User: My target is a STAS/SEC14 domain-containing protein from Stappiaceae, possibly just one domain of it.

Target sequence: MIEHLTSFPDYVVAVRASGEVTRADYVQTVVPAAEAAMAKHIKVRVLIQIEDDANPSMGLILEDAVFGTRHLMSWGRIAIVSDADWVKRAYAFIRPIMPFELKLFSKAEAEEARVWITEDETAGNG

Starting minibinder, 66 residues: QDEFEEMVEQIRELFEVAIELIREAKEDGEDSKIVEMAARATIAKVAVIVLIYLDKKKKKKEEEEQ

Predicted complex (target, then binder):
């Protein structure tokens, strides 16, 4: 399932993924939240909390890739919050390739992730 | 249920989307930056799909071996 986290500023799309995560979950929760943010902001930031039990379908990743690529110029920072091993392996491979600013945080670092995803561009030492 | 064929299909669709974006960028007069960003994003997502497939395959093999 995908849960929209509403405790973030409206330029941040924040979600939590747990259990079985489907294409329908993405379309029903992520797309509307992202479109609402893009209607208000030139750049939209993303925070994704991936629980240890998250089991994403490959169709979910395709839908995310299609939506993200169709709005390629709309994305700013992307924070991933997870302890899952497959997430760590994916991050290590994609970080040098991804065209967006991407950071991985452990679940213990969730507060640091919130600070980073919400900070101003000029807060380079914060 | 055939996760391999699902993976192949999804990778194919990803490339189709990337090609479409590249064509649109050329028609709009956008330069190599949009093409580079699309290529990098596509490669990254292909890697994620493959890693998910391999993780699922590993889990299935472990269940069969118990």
């Amino acid at each position: 399932m995908i849960e929209h986290l509403t405790s973030f500023p409206d330029y941040v799309v924040a979600v939590r993924a747990s259990g079985e995560v489907t294409r329908a979950d993405y379309v029903q929760t992520v797309v509307p939240a992202a479109e609402a943010a893009m209607a208000k902001h030139i750049k939209v930031r993303v925070l994704i909390q991936i629980e240890d039990d998250a089991n994403p379908s490959m169709g979910l990743i395709l839908e995310d890739a299609v939506f993200g690529t169709r709005h390629l110029m709309s994305w700013g920072r992307i924070a991933i919050v997870s302890d899952a091993d497959w997430v760590k392996r994916a991050y290590a491979f994609i970080r040098p390739i991804m065209p967006f600013e991407l950071k991985l945080f452990s679940k213990a670092e969730a507060e640091e992730a919130r600070v980073w995803i919400t900070e101003d561009e000029t807060a380079g030492n914060g | 249920q055939d996760e391999f064929e699902e993976m192949v299909e999804q990778i194919r669709e990803l490339f189709e989307v990337a090609i479409e974006l590249i064509r649109e960028a050329k028609e709009d007069g956008e330069d190599s930056k949009i093409v580079e960003m699309a290529a990098r994003a596509t490669i990254a997502k292909v890697a994620v799909i493959v890693l998910i497939y391999l993780d699922k395959k590993k889990k299935k093999k472990e269940e069969e071996e118990q």

What is the site like?

Expert: It is largely helical and hydrophobic, drawing on target residues from Asn55 to Met73 and from Trp86 to Phe100. Every structure and effect described here rests on a computed prediction of the interface, not on measurement.

User: What does Q10Y do in the binder's first helix?

Expert: Q10Y is expected to enhance affinity. The starting design has no reliable placement on the target, whereas Tyr10 rests against target Met58, Gly59 and Leu62. An aromatic ring plausibly suits the flat surface that glycine leaves open. This design becomes the baseline, the best so far, on which further mutations are made.

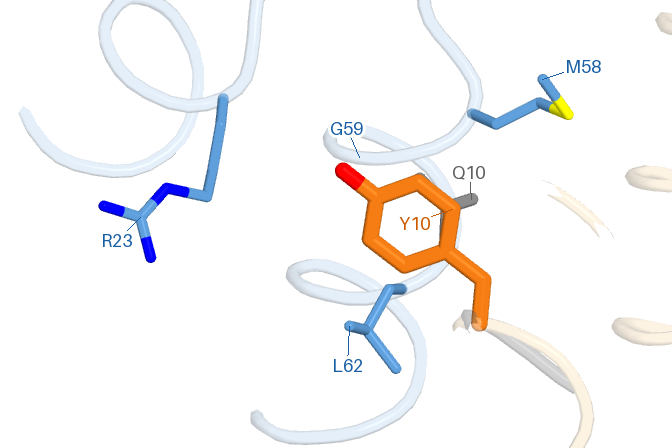
Q10Y is shown with the old side chain gray, the new one orange, and target Met58, Gly59 and Leu62 blue. Only one of the repeated predictions is pictured each time, with dashes for its possible hydrogen bonds; the discussion ignores those that don't recur across predictions.

User: What about A41L, in the second helix?

Expert: The calculation favors A41L, and it is kept. Alanine only grazes target Pro99, while leucine reaches Thr69, Met98, Pro99 and Phe100, probably filling a hydrophobic hollow. Binder Ala44 and Val48 also gain contact with target Met98 and Ile94, respectively.

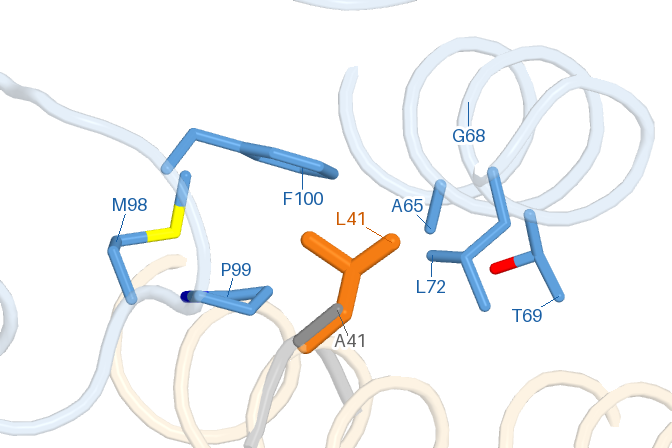
A41L is shown with target Thr69, Met98, Pro99 and Phe100.

User: And M7R with I52L?

Expert: The pair is strongly disfavored by the calculation, so the baseline stands. Binder Met7 lies against target Met58, and binder Ile52 against Pro56, Ile61 and Trp86, but the mutant cannot be placed reliably. A charge beside a nonpolar patch or a differently branched side chain could be responsible.

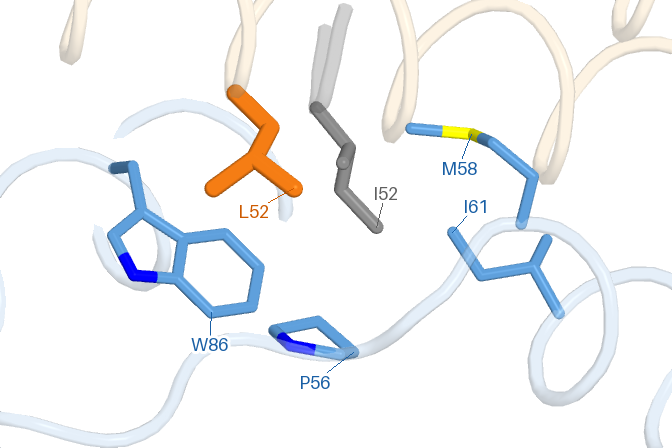
I52L appears beside target Pro56, Met58, Ile61 and Trp86.

User: How does V17I fare?

Expert: V17I leaves predicted affinity about the same and is not kept. Both side chains touch target Val66 from the first helix, so the extra carbon finds no new partner.

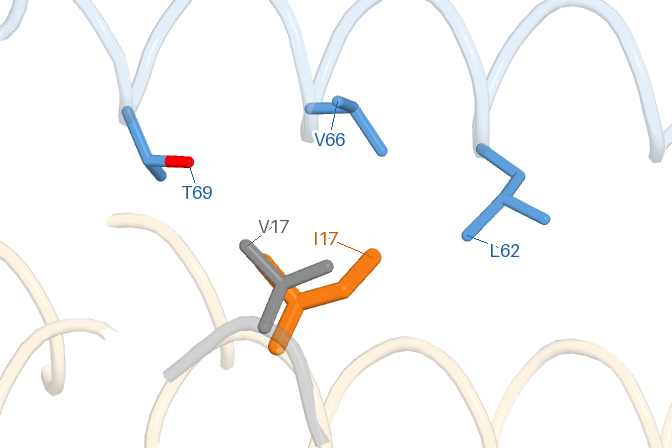
V17I is shown near target Leu62, Val66 and Thr69.

User: What happens with Y10H, L41Y and Y53H together?

Expert: The predicted effect is strongly negative, and all are discarded. Binder His10 loses target Gly59, and His53 loses tyrosine's faint touch on target Met58. Binder Glu6 and Met7 also leave Met58, and Leu14 leaves target Leu62. Binder Tyr41 adds target Gly68 and Leu72, but loosening the first helix may outweigh that. No single mutation can be blamed.

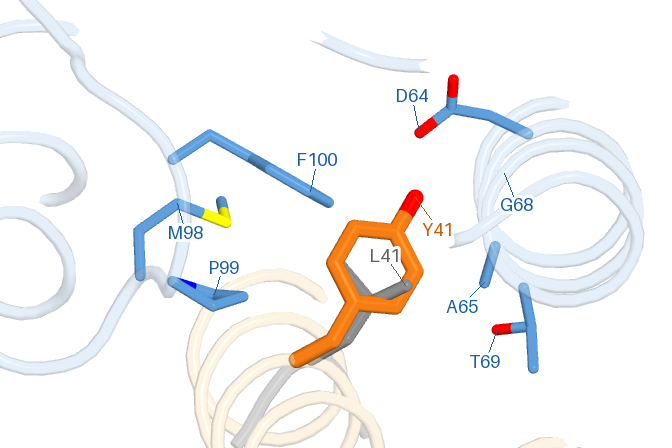
L41Y appears among target Gly68, Thr69, Met98, Pro99 and Phe100.

User: What about L14V with K45H?

Expert: This step is expected to enhance affinity, and both mutations enter the baseline. Binder Val14 keeps leucine's contacts with target Leu62 and Ala65. Binder His45 still meets target Ile61 and Ala65, but replaces lysine's salt bridge to Asp64 with packing and a hydrogen bond, and also hydrogen-bonds to the Ala65 backbone. A compact polar ring may suit this spot, though its contribution is not isolated. Elsewhere, the binder gains contacts with target Met58, Leu72 and Phe100 and loses some with Trp86.

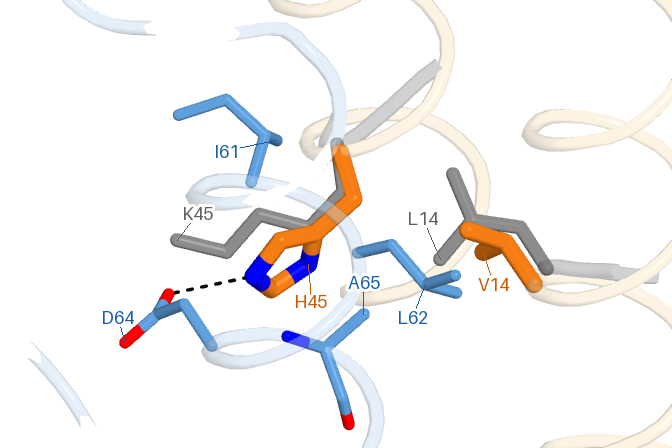
K45H and L14V are shown with target Ile61, Leu62, Asp64 and Ala65.

User: And M7V, H45I and I52W?

Expert: Together they are expected to reduce affinity sharply, and none is kept. No dependable placement remains. Isoleucine cannot make the hydrogen bonds of binder His45, tryptophan may crowd target Pro56, Met58 and Ile61, and valine may fall short of Met58, but these possibilities cannot be separated.

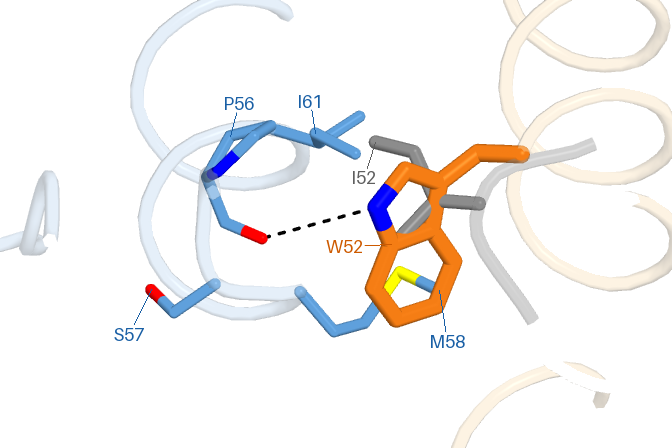
I52W appears beside target Pro56, Ser57, Met58 and Ile61.

User: What do E13Y and R40Y do?

Expert: The calculation strongly disfavors them, leaving the baseline unchanged. Binder position 13 touches target Leu62 either way. Binder Arg40 hydrogen-bonds to the backbone of target Ile97 and Met98 and lies against Ile97 and Pro99, whereas Tyr40 retains only the Ile97 packing. Neighboring Leu41 also loses target Met98 and Pro99. A poorer hold on this loop is a likely cause, despite new contacts with target Trp86 and Arg89.

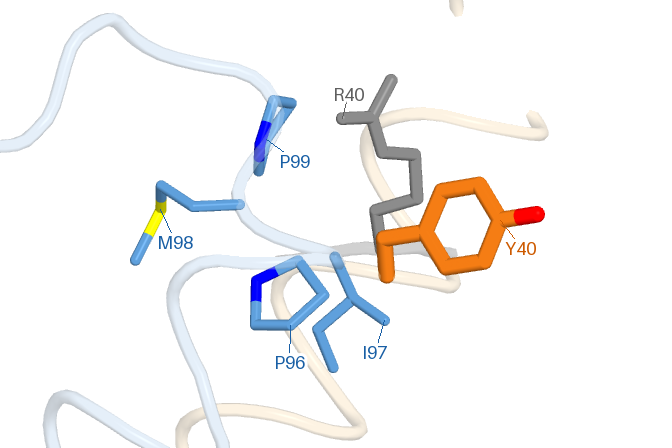
R40Y is shown with target Pro96, Ile97, Met98 and Pro99.

User: How about V14F with A47I?

Expert: Their predicted effect is negative, so neither is carried forward. Binder Phe14 trades target Ala65 for Ile61, while Ile47 adds target Ile94 to alanine's contact with Phe93. Binder Val17, Leu21 and Ile52 lose target Thr69, Leu72 and Met58, respectively, suggesting that the bulky ring shifts the helices.

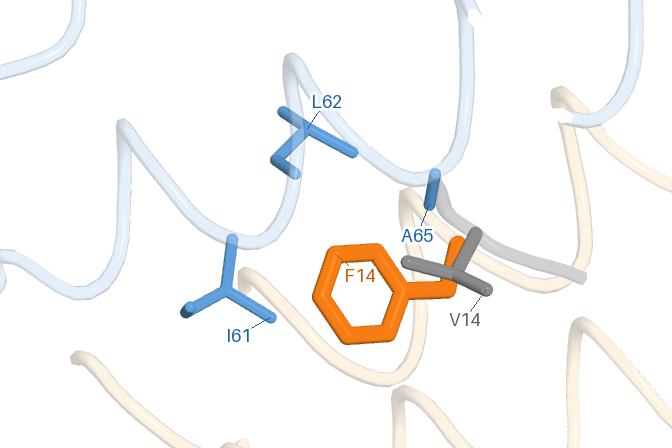
V14F appears near target Ile61, Leu62 and Ala65.

User: And A38I with L51V?

Expert: This pair is favored by the calculation and joins the baseline. Binder Ala38 only brushes target Leu72, while Ile38 sits against Thr69. Binder Val51 keeps target Ala90 and adds Trp86, which binder Asp55 now also touches. The shorter valine may let the helix settle closer, but contacts around target Thr69 to Met73 rearrange too, so the credit is uncertain.

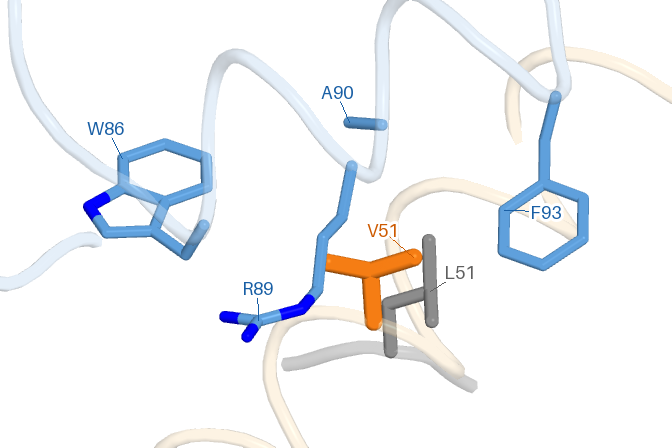
L51V is shown with target Trp86, Arg89, Ala90 and Phe93.

User: What does V48L do?

Expert: The calculation is essentially indifferent to V48L, so valine stays. Either residue contacts target Ile61 and Ile94, and with leucine, binder Ala44 loses target Met98.

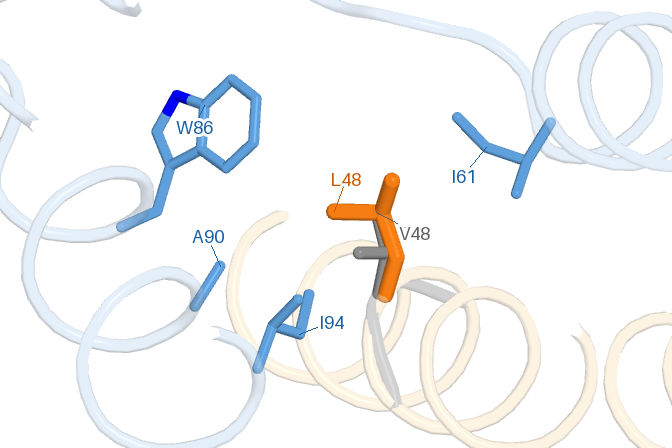
V48L appears among target Ile61, Trp86, Ala90 and Ile94.

User: What about Y10W with A44Q?

Expert: They are expected to reduce affinity and are dropped. Binder Trp10 has the same partners as tyrosine, while Gln44 keeps target Ile94 and Met98 but loses Ile97. Binder Met7 also leaves target Met58, and Val14 leaves target Leu62 and Ala65. Either larger residue could prop the surfaces apart, and glutamine's amide seems ill suited to such nonpolar surroundings.

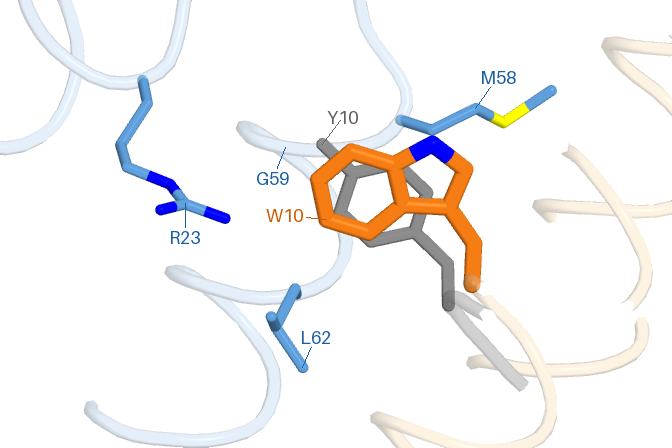
Y10W is shown beside target Met58, Gly59 and Leu62.

User: And E20F with L41F?

Expert: Predicted affinity hardly moves, and the baseline holds. Binder position 20 only skims target Arg70 in either form. Binder Phe41 retains leucine's partners and adds target Gly68, so a ring apparently fits without clear benefit.

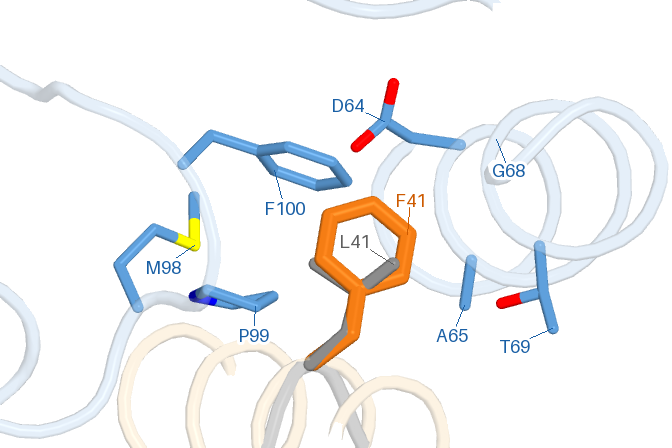
L41F appears with target Gly68, Thr69, Met98, Pro99 and Phe100.

User: How does Y53D fare?

Expert: Y53D is disfavored by the calculation, and tyrosine stays. Both residues contact target Met58, but a carboxylate is probably a poor neighbor for methionine. Farther along the helix, binder Leu41 loses target Pro99 and Ala44 loses target Ile97 and Met98, hinting at a wider shift.

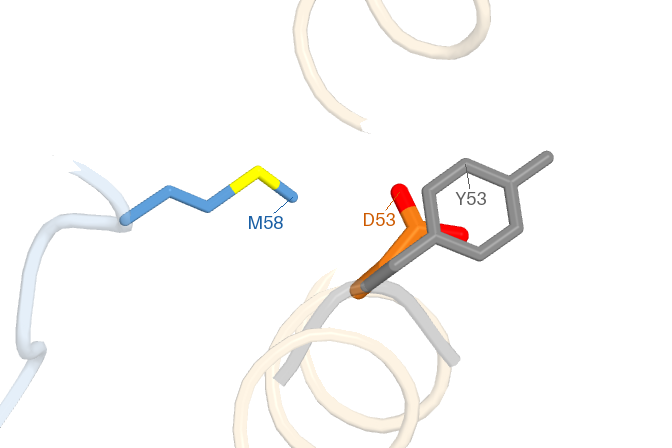
Y53D is shown next to target Met58.

User: What happens with E13Q, L21A and I52V?

Expert: The predicted effect is positive, and all three are kept. Binder Gln13 stays on target Leu62 while shedding a charge. Binder Ala21 gives up leucine's packing against target Thr69 and Arg70, retaining just a trace of Thr69 contact. Binder Val52 adds target Met58 to Pro56, Ile61 and Trp86. Elsewhere, binder Val17, Met37 and Ile38 gain target Thr69, Met73 and Leu72, respectively, while some contacts lapse, including that of binder Met7 with Met58. Smaller side chains may allow closer seating, though no mutation is isolated.

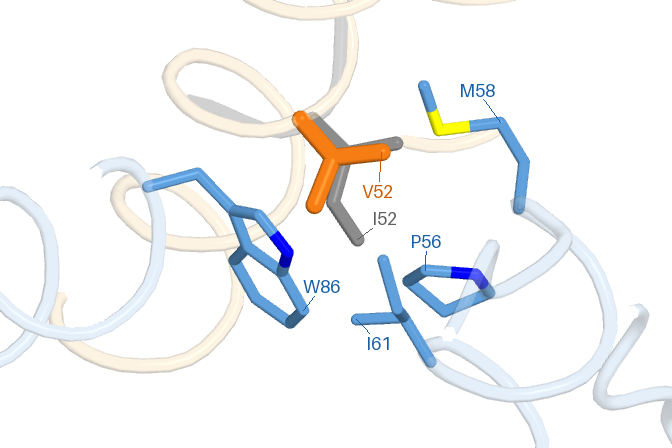
I52V appears among target Pro56, Met58, Ile61 and Trp86.

User: What about A47I with K56N?

Expert: The predicted effect is about neutral, and neither is adopted. Binder Ile47 lies against target Phe93 and Ile94, which alanine scarcely reaches, but binder Asn56 loses lysine's hydrogen bonds to target Asn55 and the Pro56 backbone. Binder Arg40 regains its hydrogen bonds to the target backbone, while Val48 loses target Ile94. Gains and losses may cancel.

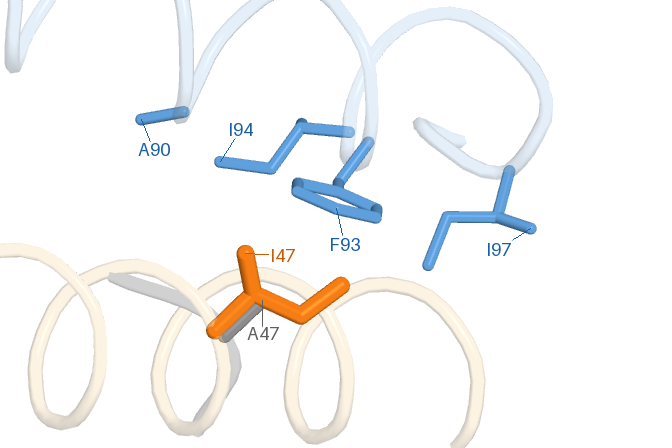
A47I is shown with target Ala90, Phe93, Ile94 and Ile97.

User: And A47I with V48L?

Expert: No real change in affinity is expected, so the baseline remains. Binder Ile47 again meets target Phe93 and Ile94, while Leu48 keeps target Ile61 but loses Ile94. The two binder positions may compete for that surface.

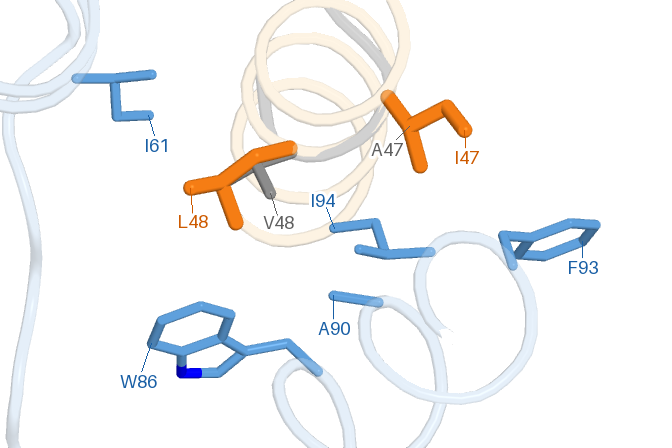
V48L and A47I appear with target Ile61, Phe93 and Ile94.

User: What does A47I do alone?

Expert: It is neither favored nor disfavored by the calculation, and alanine stays. Packing on target Phe93 and Ile94 and the hydrogen bonds of binder Arg40 return, but binder Val48 loses Ile94 and binder Lys56 loses its bond to target Asn55. This neutrality points to V14F as the likelier problem in their earlier pairing, although that baseline differs.

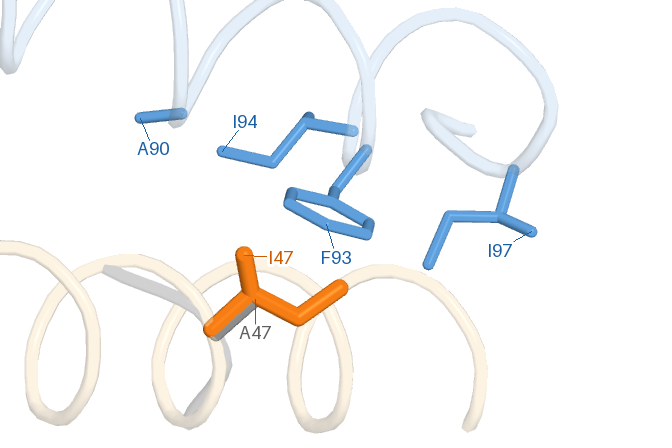
A47I is shown beside target Phe93 and Ile94.

User: Which design comes out best overall?

Expert: The one carrying Q10Y, E13Q, L14V, L21A, A38I, A41L, K45H, L51V and I52V. The calculation favors it greatly over the start, and its interface is confidently predicted.

Final sequence: QDEFEEMVEYIRQVFEVAIEAIREAKEDGEDSKIVEMIARLTIAHVAVIVVVYLDKKKKKKEEEEQ

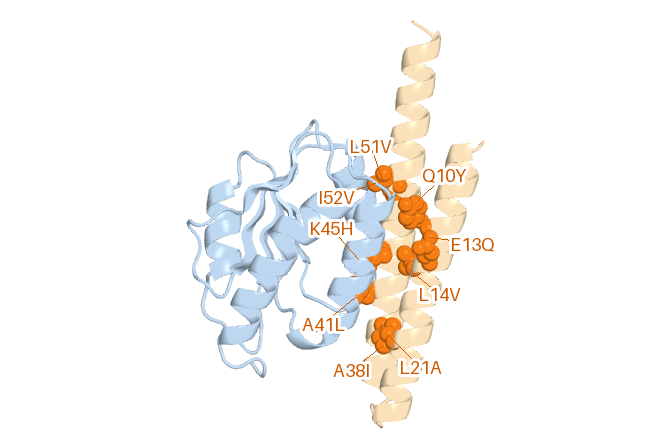
The final complex is shown with the target pale blue, the binder pale orange, and side chains that differ from the start as orange spheres.

User: So what does this target want from a binder?

Expert: The predictions favor closely fitted hydrophobic packing with a few polar anchors. The clearest evidence supports binder Tyr10 over target Met58, Gly59 and Leu62, and binder Leu41 between target Thr69 and the Met98 to Phe100 loop. Small nonpolar binder residues, Ala44, Val48, Val51 and Val52, cover the patch around target Ile61, Trp86 and Ile94, while binder Ile34, Met37 and Ile38 cover target Leu72 and Met73.

Among polar residues, combined mutations support binder His45 at target Asp64 and binder Arg40 beside target Ile97 and Pro99. Binder Asp55 forms a salt bridge with target Arg89, untested by mutation, whereas the hydrogen bonds of binder Lys56 appear dispensable.

The predictions disfavor aspartate at binder position 53. With less certainty, because the mutations come in groups, they also argue against bulky residues at binder positions 14, 44 and 52, and against replacing Met7, Tyr10, Arg40 or His45. Enlarging binder positions 17, 47 or 48 brings no predicted gain.